A binder for this site has to fit against small hydrophobic patches while satisfying the charged side chains, hydroxyls and backbone groups scattered among them, since covering a polar group without giving it a partner costs energy. The target is a winged helix-turn-helix transcriptional regulator from Nitrospinota, and the binder is a helical miniprotein of 91 residues. All structures and binding outcomes here are computed predictions, not measurements.

Target: MSSYTALMTKQPDTGECARILKALGDESRLHIVRHLLQGEKNVSELVDLLAMPQPQVSHHLSILRASGLTGSRREGTRIINFIEPEVRSLLTKESLGLDFGCCSIQFDERGPAS

Starting binder: SKFLRDLANYIKDFDKLFSSFLSKKALKALRAWRKNIGDRKAAEKAGDAFMKELEKAMDKTPDMIFLDDAEYLASQHEKMKEFYKELEANQ

A model of the two together, with the target as the first chain:
């Protein structure tokens, strides 16, 4: 509650920006992030959605997790992947991009024209 | 069937890559599952036994590569059950 009044710099440090850019500097990882922005998914769902072999999906997830963009939780044998809540709070109003302060990323428009 | 052949090959690769994460009981069940993949009752029994041991193995390690592959194999086990259910419904 009181943390909202702490004036945080809007500029993440250069190291955070570099980690974000490295994690998102891959076409497959951008696709994964786009899918996860629409809802949490396990590995099997991502394999099907991307038509990508599971080892490649898992490799990309490991990079996204290390960057702090995505997290995971275990439900029995399922590993549920999701966009970290802190990252979700950076969504633009149209859910078409993410604004990290240091940089911003816009995805291709796929929704209604207006 | 292509699905069952692909699953059996994945089980073989999983065994090769991750046997060190698995108990002897888990390995026995995994190998029985692959051996019996073409017999619905035997495959489901061995697969169910393996899933119980897999969850225990997943509890013991933070290795996300293993965990992701284990989750995928668990999802393939569910797909096998659906495959057999559909096969029998069409007979």

Each variant is made from the incumbent, the best design so far, and compared with it. The first, E55A, replaces Glu55 in binder helix 3, which rests against the target's loop residues Gly76 and Thr77. According to the structural model, it decreases binding. The binder can no longer be placed reliably, so there are no new contacts to read, but alanine may be too short to cover the loop.

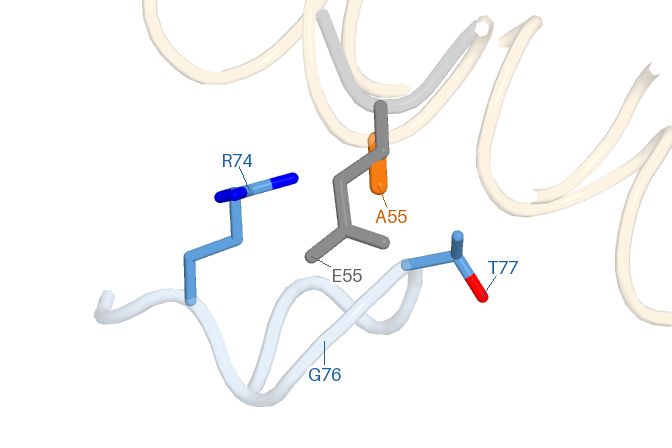
E55A near target Arg74, Gly76 and Thr77, with the old side chain gray, the new one orange and target residues blue. The close-ups each come from a single predicted structure, whose polar contacts are dashed; a bond that most other predictions lack is treated as absent in the text.

E55Y puts an aromatic ring at the same loop-facing position. It appears detrimental to predicted binding, and the docking is again uncertain. Since a smaller and a larger residue both lose, glutamate's shape or charge probably matters more than bulk.

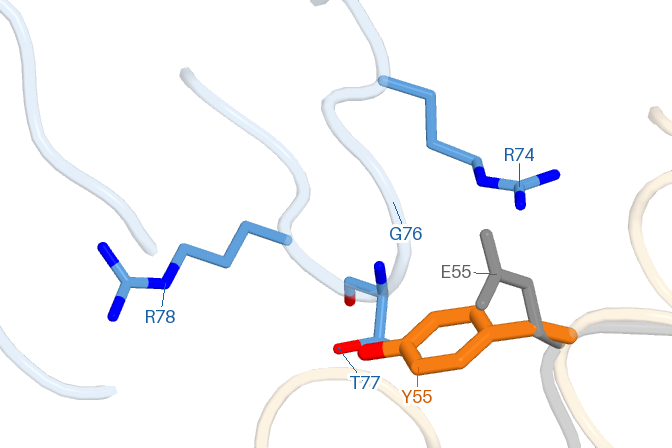
E55Y, overlaid on the earlier pose, with target Arg74, Gly76, Thr77 and Arg78.

Next come M58E and Y72D together. Binder Met58, in helix 3, lies against target Arg74, Thr77 and Ile79, while binder Tyr72, in helix 4, covers target Ser44, Val47 and Gln54. With both replacements in place, the binder is predicted to underperform the incumbent. No dependable complex emerges. Carboxylates would plausibly suit these partly nonpolar surfaces poorly, though neither replacement can be blamed alone.

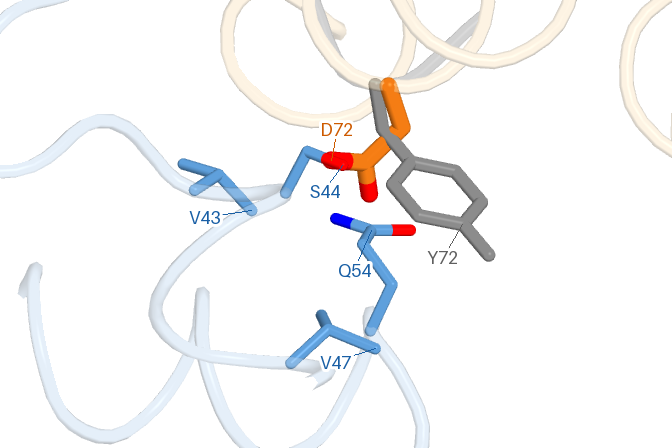
Y72D, overlaid on the earlier pose, with target Val43, Ser44, Val47 and Gln54.

M58L changes the same methionine, this time alongside D68R. Asp68, in binder helix 4, touches target Val43 and Ser58 and forms a salt bridge with target Arg65. This variant is one to drop, as its modelled binding is worse. Its position on the target is unresolved. Repulsion between the arginines is a reasonable suspect, but the branched leucine could also contribute.

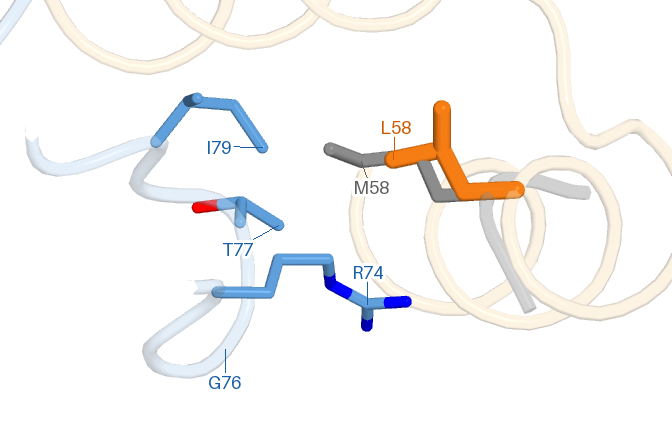
M58L, overlaid on the earlier pose, with target Arg74, Gly76, Thr77 and Ile79.

M64A shortens Met64 in binder helix 4, which only grazes target Arg65, Ser72 and Ile79. It is expected to leave affinity about the same, so the incumbent stays. The alanine still brushes target Arg65, and the rest of the methionine apparently adds little.

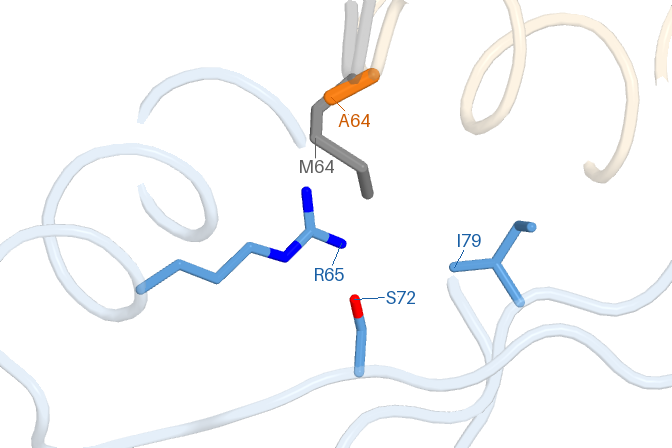
M64A beside target Arg65, Ser72 and Ile79.

A74H enlarges Ala74 in binder helix 4, which sits against target Thr77. According to the structural model, binding is essentially unaffected, and the replacement is not kept. The histidine retains that contact and adds a hydrogen bond to the threonine. Among other shifts, binder Asp68 gains a hydrogen bond to target Ser58, while binder Glu71 loses its bond to target Asn42. The gains and losses may simply cancel.

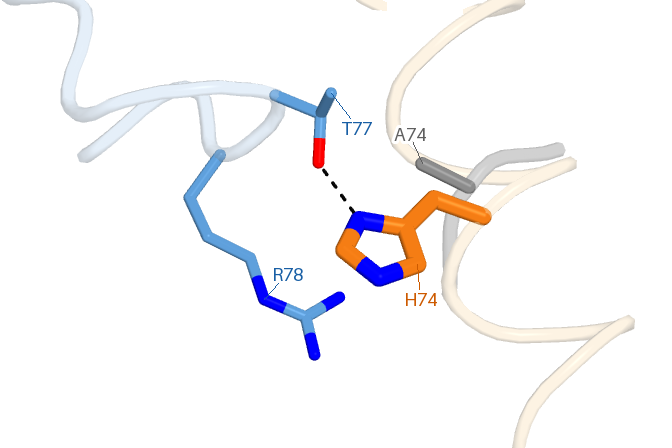
A74H beside target Thr77 and Arg78.

E71I and Y72L alter neighbours in binder helix 4. Glu71 hydrogen bonds to target Asn42 and the backbone of target Val43, and nestles against the target's Asn42, Thr77, Arg78 and Ile79. The tyrosine covers the patch around target Val47. With this pair in place, the binder falls short of the incumbent in the prediction. It has no well-defined bound arrangement. Isoleucine cannot make glutamate's side-chain hydrogen bonds, and leucine lacks the ring's broad face, so either could be responsible.

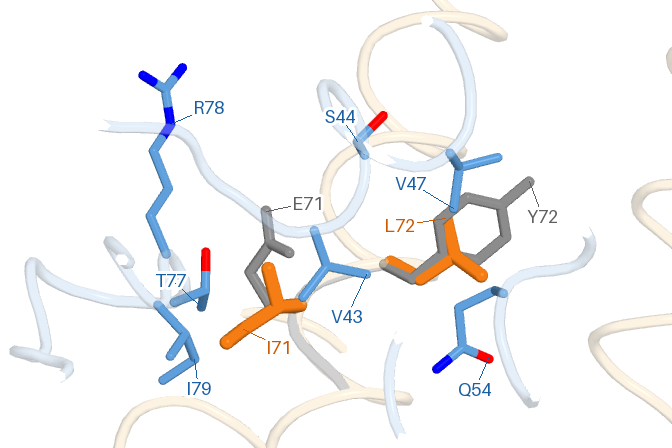
E71I and Y72L, overlaid on the earlier pose, with target residues including Val43, Val47, Gln54 and Ile79.

M64D brings a negative charge to the lightly engaged binder methionine near target Arg65. The computed verdict is no real gain or loss, and the incumbent stands. The aspartate only skims that arginine, forming no salt bridge, while contacts shuffle around binder Glu55 and Glu71. Together with the alanine result, this suggests a tolerant position at the rim.

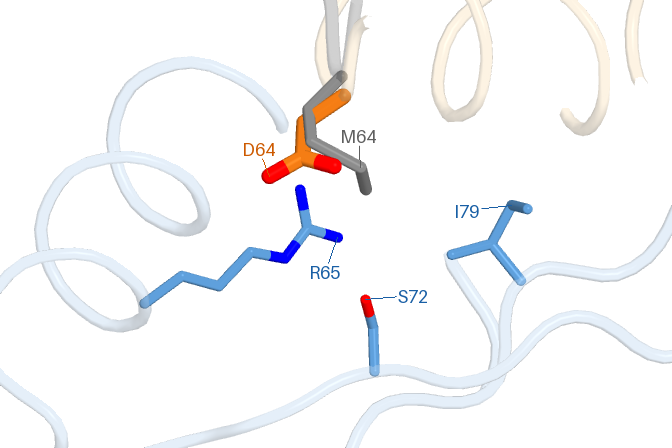
M64D beside target Arg65, Ser72 and Ile79.

E71V and Y72Q return to the glutamate that bonds to the target backbone and the tyrosine over target Val47. They are expected to lower affinity. The model cannot settle on a placement. A polar substitute for the tyrosine does not rescue this pair of positions, although the glutamate is also gone and the effects cannot be separated.

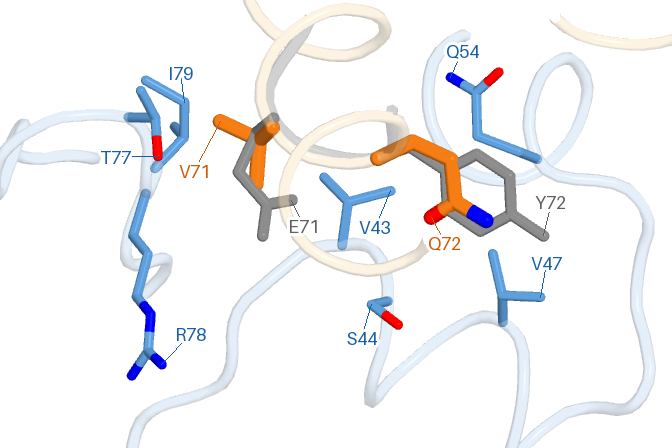
E71V and Y72Q, overlaid on the earlier pose, with target residues including Val43, Val47, Gln54 and Ile79.

M58Y changes only the binder methionine that lies across target Arg74, Thr77 and Ile79. According to the structural model, it decreases binding. No trustworthy geometry results, but a flexible chain probably follows this surface better than a rigid ring can.

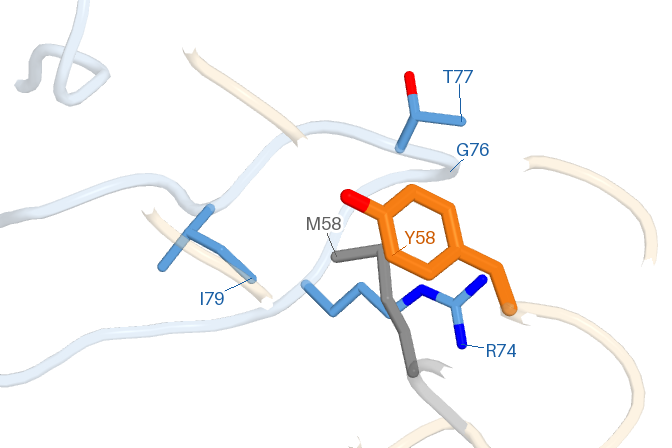
M58Y with target Arg74, Gly76, Thr77 and Ile79.

D68H and S75D both fall in binder helix 4, where Asp68 pairs with target Arg65 and Ser75 hydrogen bonds to target Ser44. The combination appears detrimental to modelled binding. The bound orientation becomes doubtful. Both variants that remove the aspartate lose, which fits a useful salt bridge, but each carries another replacement, and here the new acid might be repelled by target Asp48.

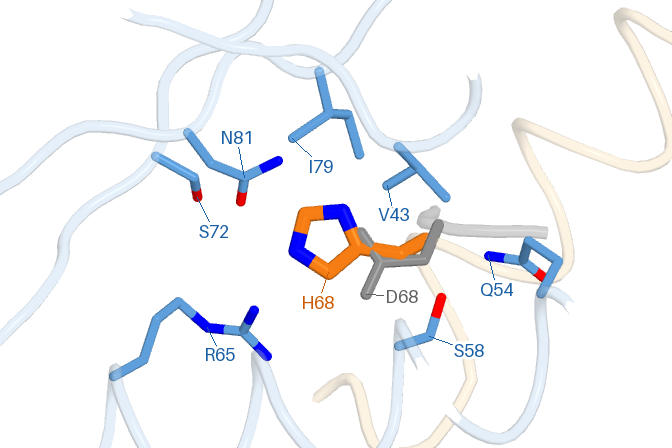
D68H with target residues including Val43, Ser58 and Arg65.

K41E, in binder helix 3, and L87K, in helix 4, replace residues that make no lasting contact with the target. With them in place, the binder is predicted to outbind the incumbent, and both are carried forward. Neither new residue engages the target, so contacts do not explain the gain. An effect on the binder's own fold or surface charge is possible.

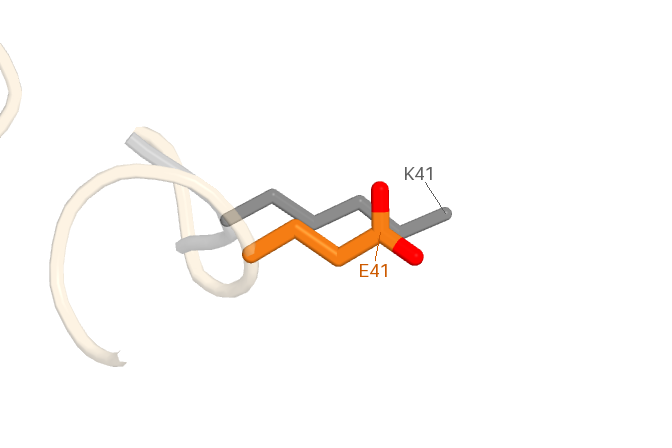
K41E, with no target residue close enough to be drawn.

Y10L replaces Tyr10 in binder helix 1, which hydrogen bonds to target Gln54. This variant is a keeper, predicted to bind better, and it becomes the incumbent. The leucine has no persistent contact with the target. The hydrogen bond is evidently dispensable, and leucine may suit the binder's own packing or leave the glutamine more room.

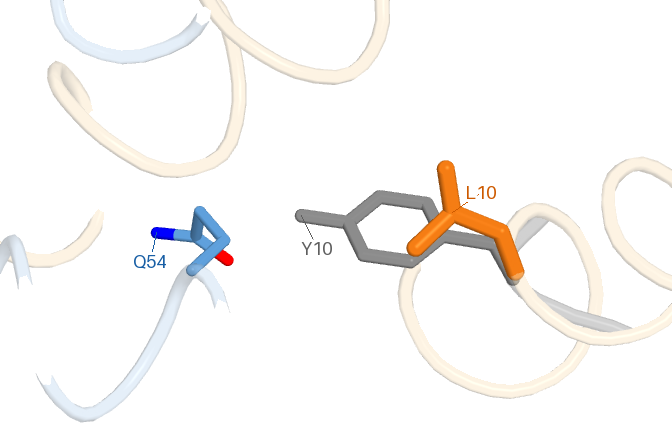
Y10L near target Gln54.

L67I and Y72R change binder helix 4, where Leu67 leans on target Ile79 and Tyr72 covers the target's Val47 patch. They are expected to lower affinity sharply. The complex is too uncertain to inspect. Every variant lacking this tyrosine has lost, which suggests that its ring matters, but it is never replaced alone, and the beta-branched isoleucine could disturb the helix or its packing.

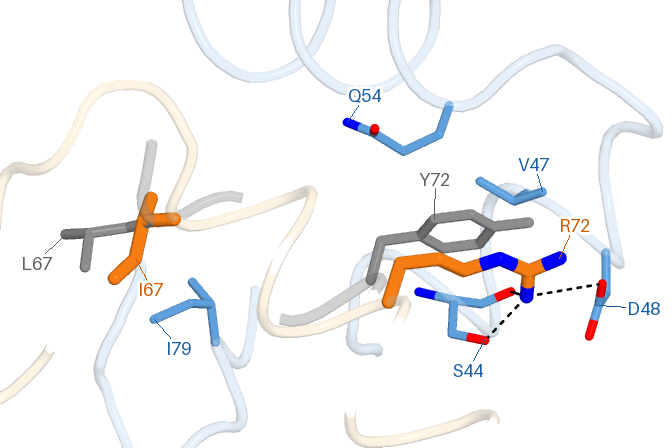
Y72R and L67I with target Ser44, Val47, Asp48, Gln54 and Ile79.

D69Y replaces Asp69 in binder helix 4, which in the incumbent hydrogen bonds to target Gln54. According to the structural model, it greatly increases binding, and it is kept. The tyrosine lies against target Gln54 and Pro55. Aromatic rings pair well with proline, so the added burial probably outweighs the lost bond. Elsewhere, binder Asp68 gains a hydrogen bond to target Ser58 and binder Glu71 bonds to the backbone of target Ser44, while some contacts with the target's Asn42, Arg74 and Gly76 are lost.

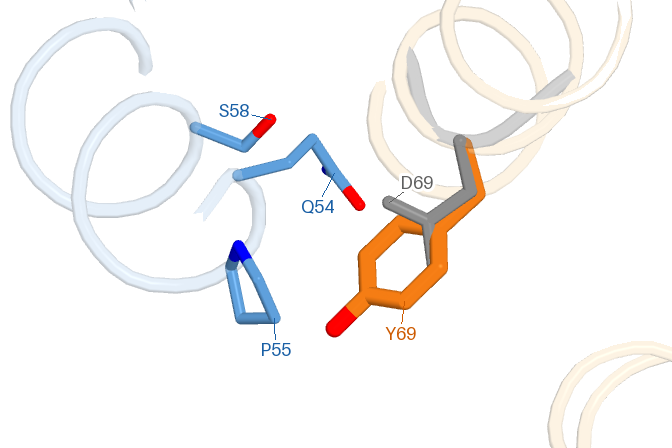
D69Y with target Gln54, Pro55 and Ser58.

D59S and E71Q each neutralize a binder acid. Asp59, in helix 3, forms a salt bridge with target Arg74, and Glu71 now hydrogen bonds to the backbone of target Val43, Ser44 and Ile79. The pair appears strongly detrimental to predicted binding. The serine hardly reaches the arginine, and the glutamine keeps the backbone bond to Val43 but not the others. A carboxylate accepts hydrogen bonds through both oxygens, which an amide cannot copy, though the lost salt bridge may matter as much.

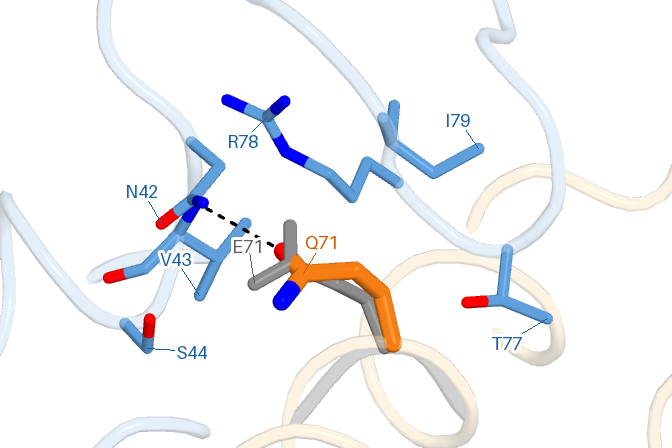
E71Q with target Asn42, Val43, Ser44, Thr77, Arg78 and Ile79.

The best design overall carries Y10L, K41E, D69Y and L87K. It is predicted to bind far better than the start, with a confidently modelled interface.

Final binder: SKFLRDLANLIKDFDKLFSSFLSKKALKALRAWRKNIGDREAAEKAGDAFMKELEKAMDKTPDMIFLDYAEYLASQHEKMKEFYKEKEANQ

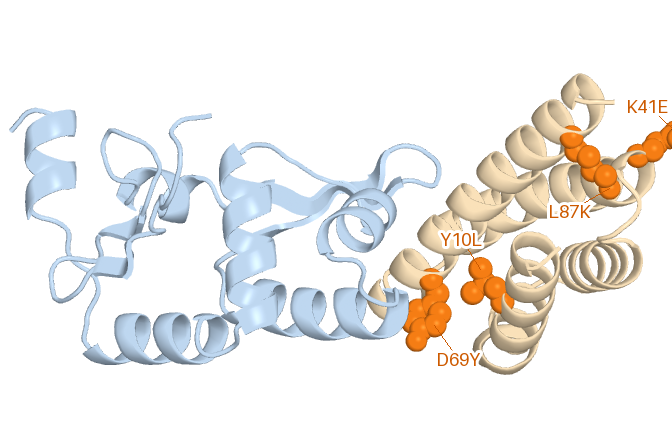
The final complex, with the target pale blue, the binder pale orange and side chains that differ from the start as orange spheres.

For this target, the predictions favor an interface carried by binder helix 4. The clearest gain comes from tyrosine at position 69, against target Gln54 and Pro55. They also favor keeping binder Glu71 against the target backbone, Asp68 opposite target Arg65 and Tyr72 over target Val47, although that evidence comes from paired replacements. Binder Leu67, Ser75 and Lys79 complete this face, meeting target Ile79, Ser44 and Asp48 respectively.

On binder helix 3, the predictions favor glutamate at 55, flexible methionine at 58 and probably an acid at 59 for target Arg74. Binder positions 64 and 74 tolerate the replacements tried, while leucine at 10 and the Glu41 and Lys87 pair help without steady target contact. The changes to avoid, by these predictions, are neutralizing or reversing the acids at binder positions 55, 59, 68 and 71, putting a ring at 58, and giving up the ring at 72.